Nanobody variants against a bacterial DUF4426 domain-containing protein

The nanobody covers a surface of strands and adjoining loops on a bacterial DUF4426 domain-containing protein. All structures and binding outcomes here are computed predictions, with nothing measured in an assay.

Target: MNTSRILCFLFLCMYSKVTPAAQYLDHGEHRIHYTTFSSMIIPPDVAKAHNIVRSEQRVILNLSVLKLDQSIPVLISGHVTNLLNQRFKLTFNEVVESDALYYLAHHQALEHDTLRYDILVKLTTDEAVPIKFLRRYD

Starting nanobody: QVQLQESGGGLVQAGGSLRLSCAASGSISSNNIMGWYRQAPGKEREFVAAISSLGRTDYADSVKGRFTISRDNAKNTVYLQMNSLKPEDTAVYYCAVLDDDDPDYAYWGQGTQVTVSS

Numbering runs sequentially along each chain and follows no antibody scheme. Initially, CDR1 lies against target P73, V74 and F92, while CDR2 reaches K67, S71, I72 and the stretch from E94 to L101. CDR3 and the framework cover target L75, S77, K122, T124 and T125. Every change is in the binder, and each variant is compared with its parent, the best design so far.

1. L54F/T57L/Y105A. In CDR2, L54 rests against target E94 and V96, with a backbone hydrogen bond to E94. T57 grazes target P73, and Y105 in CDR3 grazes target K122. The variant is predicted to be the weaker binder and is dropped. F54 still touches E94 but loses the hydrogen bond and V96, while L57 remains peripheral and A105 gains a backbone bond to K122. The ring may fit less well than leucine, though its effect is not isolated.

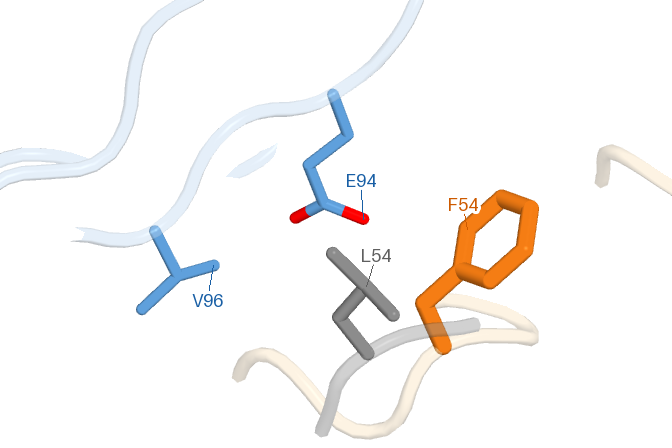
L54F beside target E94 and V96, with the old side chain gray, the new one orange and target residues blue. Here and below, any dashes link polar atoms that lie close in one sampled model; the text follows the consensus of the predictions, so the two can differ.

2. N31D/R56N/L98W. N31 in CDR1 hydrogen-bonds to the backbone of target F92. R56 in CDR2 bonds to target S71 and the D99 backbone and lies across V96 and L101. L98 in CDR3 sits against target L75, K122 and T125. These changes sharply decrease predicted affinity, and the parent stays. No reliable pose emerges, so contacts cannot explain the loss.

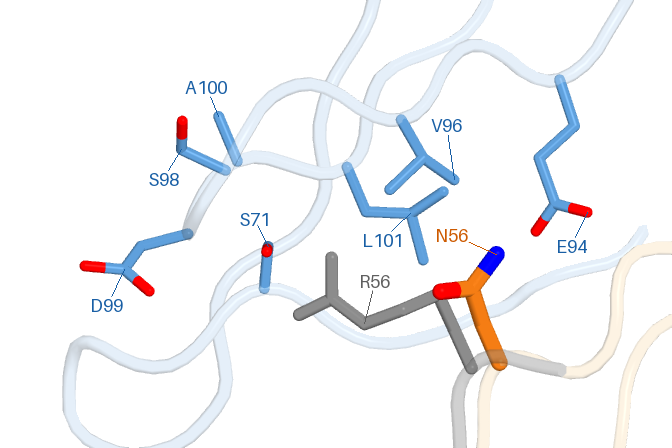
R56N with target S71, V96, D99 and L101.

3. I33L. I33 in CDR1 contacts target P73 and V74. Once the change is introduced, the predicted interaction strengthens, and this variant becomes the parent. L33 keeps both partners, and binder D101 gains a salt bridge with target K89. Leucine branches farther from the backbone than isoleucine, which may let it settle better on this nonpolar patch.

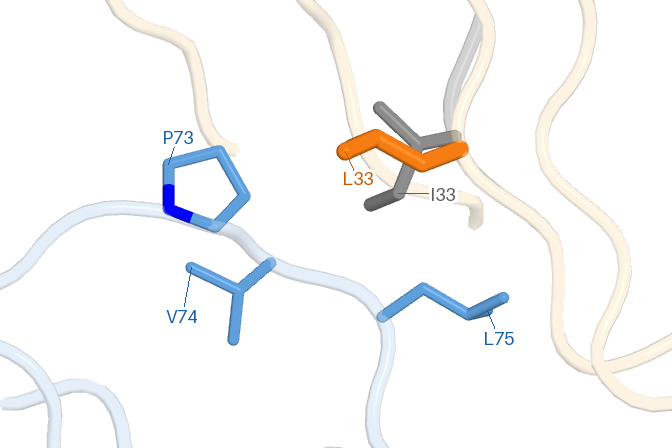
I33L beside target P73, V74 and L75.

4. D100W. D100 in CDR3 lightly brushes target L75, I76, S77 and K89. The variant is predicted to underperform the parent by a wide margin and is set aside. W100 spreads over target L75, I76, S77, L120 and K122. Framework Y37, however, loses its packing against target T124 and T125, and its hydrogen bond moves from the T125 backbone to that of T124. The bulky indole probably shifts the binder at the framework's expense.

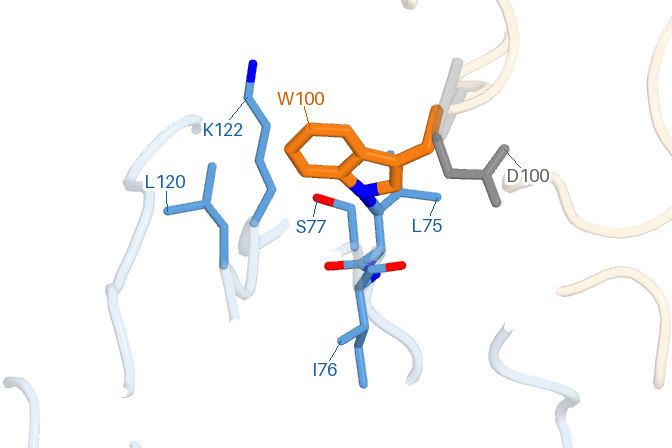
D100W with target L75, I76, S77, L120 and K122.

5. S53H/D58M/Y105M. In CDR2, S53 skims target E94, and D58 forms a salt bridge with target K67 while touching I72 and P73. Y105 grazes target K122. A large impairment of predicted binding follows, so the parent stays. H53 has no stable contact and M105 remains marginal. M58 keeps I72 and P73 but cannot pair with K67. Binder Y59 also loses its backbone bond to K67, and R56 its bond to target D99. Losing polar contact with the lysine may contribute.

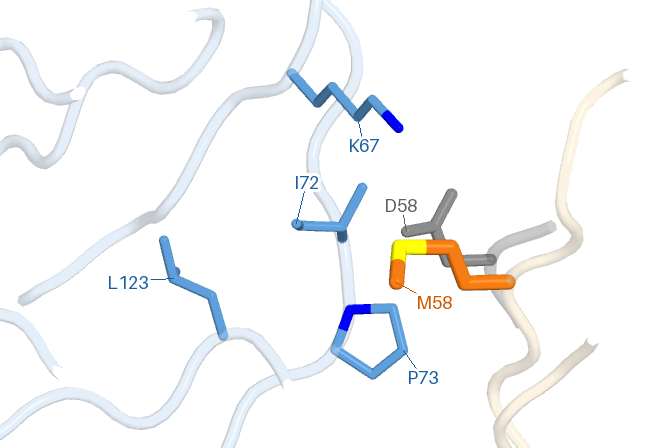
D58M near target K67, I72 and P73.

6. S53A/R56S/Y59L. S53 skims target E94, R56 contacts target V96, L101 and the D99 backbone, and the Y59 backbone bonds to target K67. The variant is predicted to be about as strong as the parent and is not kept. S56 touches target P73 and L101 and hydrogen-bonds to E94. A53 makes no lasting contact, L59 only grazes K67, and binder L54 loses V96 and its bond to E94. Gains may offset losses, and the long arginine appears replaceable.

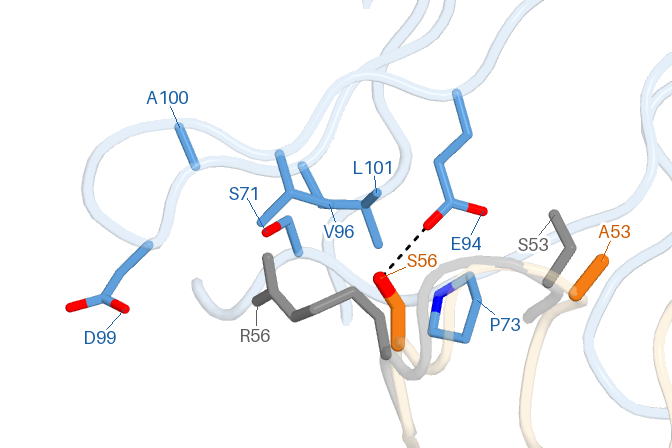
R56S and S53A with target P73, E94, V96 and L101.

7. L98W/D102Y/Y105G. All are in CDR3, where L98 contacts target L75, K122 and T125, D102 has no stable partner, and Y105 grazes K122. The changes decrease predicted affinity and are discarded. W98 keeps L75 and K122 but loses T125, and neither Y102 nor G105 engages the target. Binder Y37 also leaves T125, and it and D58 now hydrogen-bond to target T124, while R56 loses its bond to target D99. This resembles the shift with W100, suggesting that tryptophan crowds the region.

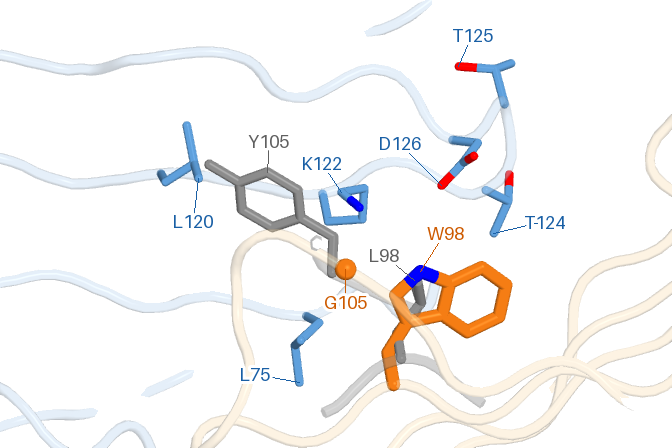
L98W and Y105G with target L75, K122, T124 and T125.

8. S52G/G55R. In CDR2, S52 hydrogen-bonds to target E94, and G55 has no consistent contact. With these changes the modelled interaction strengthens, giving a new parent. G52 only brushes target P73 and E94, but binder S53 now bonds to E94 through both backbone and side chain. R55 finds no steady partner, and binder D58 loses P73. Removing the side chain at 52 may let the loop settle around the glutamate.

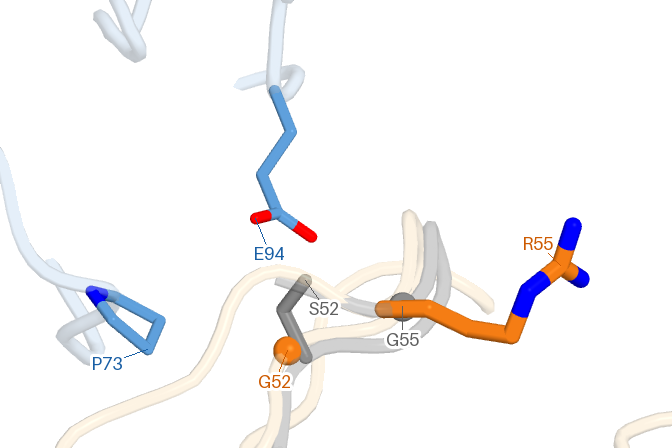
S52G and G55R with target P73 and E94.

9. R55G. R55 has no stable target contact, and this change restores the original glycine. The variant roughly matches the parent in predicted binding, so R55 stays. G55 is equally detached. Since the advantage survives without the arginine, the previous gain appears to come from S52G.

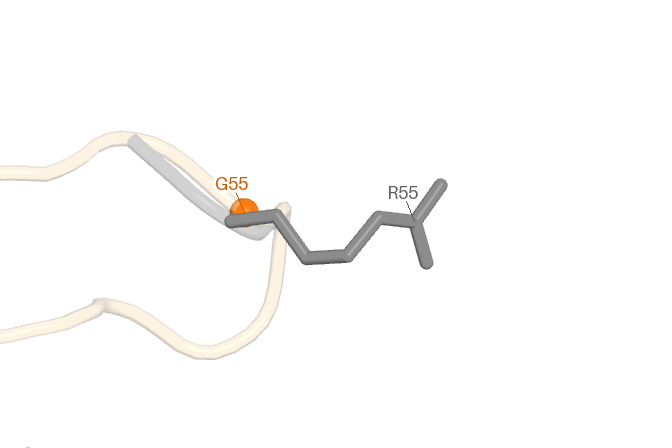
R55G, with no target residue close enough to be drawn.

10. S53V/R56V/D101N. S53 hydrogen-bonds to target E94, R56 contacts target V96, L101 and the D99 backbone, and D101 in CDR3 now only grazes target K89. Predicted binding is enhanced, and the variant becomes the parent. V53 retains the backbone bond to E94, V56 rests on L101 alone, and N101 has no regular partner. Binder N31 moves its hydrogen bond from the backbone of target F92 to that of I76. A compact nonpolar valine plausibly suits L101, but no single change can be credited.

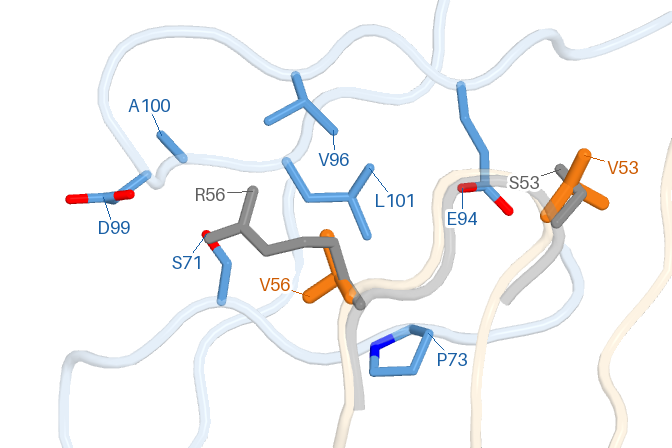
R56V and S53V with target E94, V96 and L101.

11. V53N/V56F/P103V. The V53 backbone bonds to target E94, V56 touches target L101, and the backbone of P103 in CDR3 bonds to target K122. The variant is predicted to be much the weaker binder and is dropped. N53 adds a side-chain bond to E94, and F56 reaches target S71, V96, D99, A100 and L101. V103, though, loses K122. Binder Y37 again gives up T125 and its packing against T124, and it and D58 hydrogen-bond to T124 instead. The ring may displace the binder, or CDR3 may need proline's rigidity.

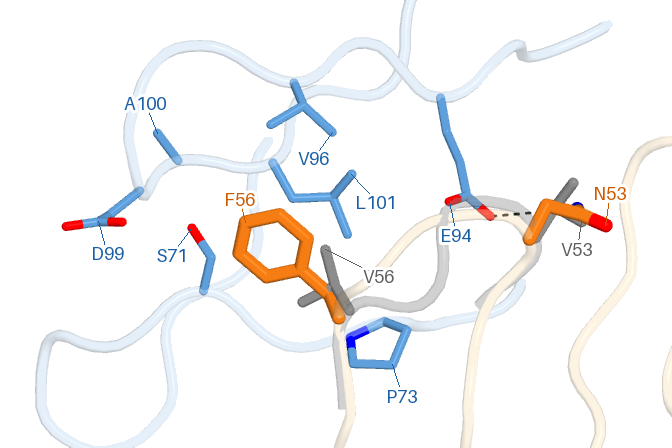
V56F and V53N with target S71, E94, V96 and L101.

12. L54G/D58Y/D100E. L54 covers target E94, V95 and V96, with a backbone bond to E94. D58 touches target I72 and forms a salt bridge with K67, while D100 now forms one with target K89. The changes greatly decrease predicted affinity, and the parent stays. The variant cannot be placed reliably. Lost leucine packing or tyrosine's bulk could be responsible, but there are no contacts to check.

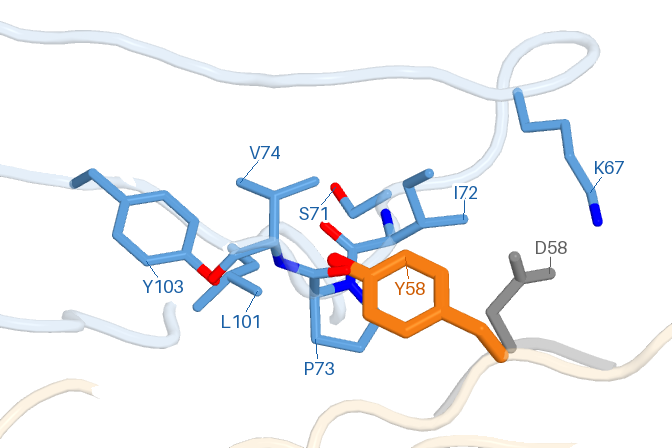
D58Y laid onto the parent's pose, near target K67, I72 and P73.

13. D58N. D58 lies against target K67 and I72 and pairs with the lysine's charge. After this change, the predicted interaction persists essentially unaltered, and D58 is retained. N58 hydrogen-bonds to K67 and touches target I72 and P73, while binder N31 loses its bond to target I76. A similarly sized polar partner for K67 seems sufficient, even without a charge.

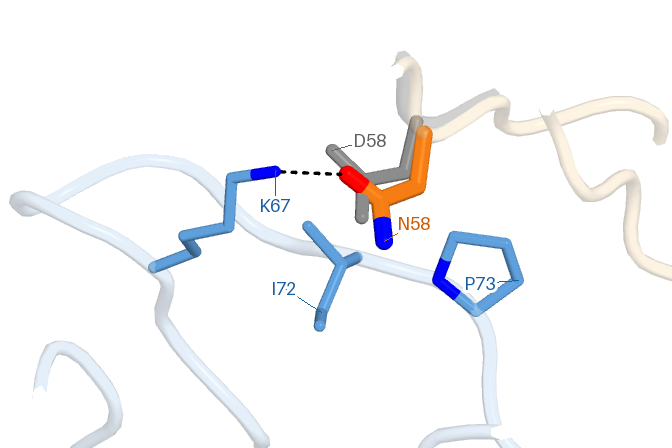
D58N beside target K67, I72 and P73.

14. Y105G. Y105 makes only glancing contact with target K122. The variant is on a par with the parent in modelled binding and is not carried forward. G105 gains a backbone bond to K122, while binder D100 loses its salt bridge with target K89. The ring appears dispensable, which points to L98W or D102Y in variant 7, although that had a different parent.

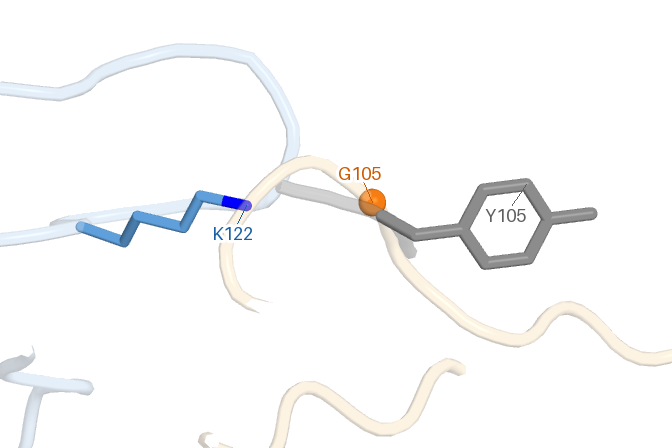
Y105G beside target K122.

15. L98K/D99M/D104F. In CDR3, L98 contacts target L75, K122 and T125, D99 skims L75, and D104 skims K122. Predicted binding is severely impaired, and the parent stays. With no dependable pose, the cause is uncertain. Placing a lysine beside K122 while removing nearby acidic residues could create repulsion.

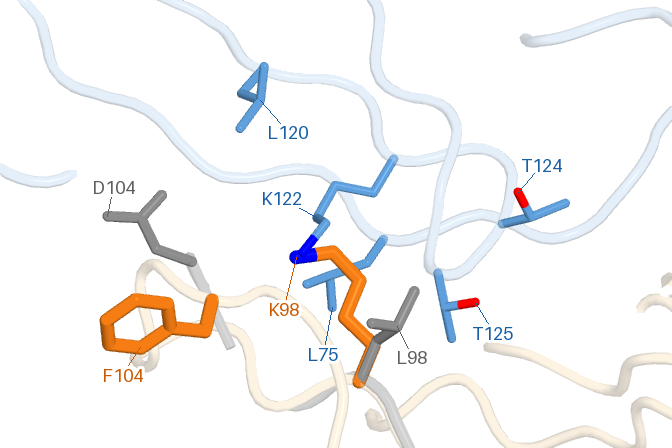
L98K and D104F laid onto the parent's pose, near target L75, K122 and T125.

The best design is variant 10, which carries I33L/S52G/S53V/G55R/R56V/D101N. It is predicted to bind far better than the start, with a confidently modelled interface.

Final nanobody: QVQLQESGGGLVQAGGSLRLSCAASGSISSNNLMGWYRQAPGKEREFVAAIGVLRVTDYADSVKGRFTISRDNAKNTVYLQMNSLKPEDTAVYYCAVLDDNDPDYAYWGQGTQVTVSS

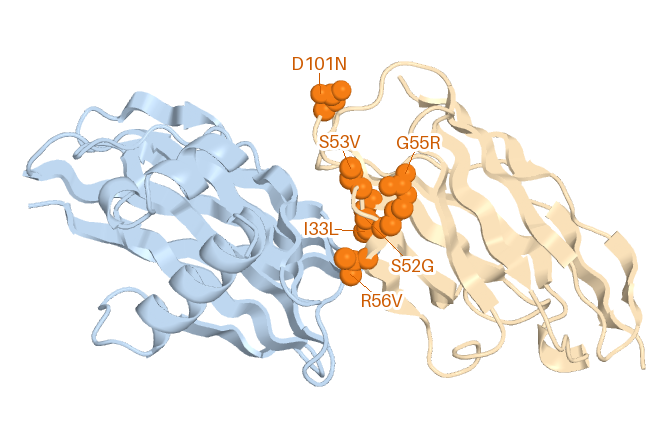
The final complex, with the target pale blue, the binder pale orange and side chains that differ from the start as orange spheres.

The predictions favor modest nonpolar side chains at the main packing sites: binder L33 on target P73 and V74, L54 along E94 to V96, V56 on L101, and L98 against L75, K122 and T125. In CDR2, they favor glycine at 52, with the backbone at 53 and 54 bonding to target E94, and a short polar residue, aspartate or asparagine, at 58 facing target K67. Positions 55 and 105 tolerate glycine.

The favored pose also keeps binder P103 bonded to target K122, and Y37, F47, A106 and W108 seated around target T124 and T125. The predictions argue against tryptophan at 100 and, less directly because other changes came along, against aromatic rings at 54, 56, 58 and 98. Extra local contacts do not improve predicted binding in any variant where Y37 loses its hold on T125.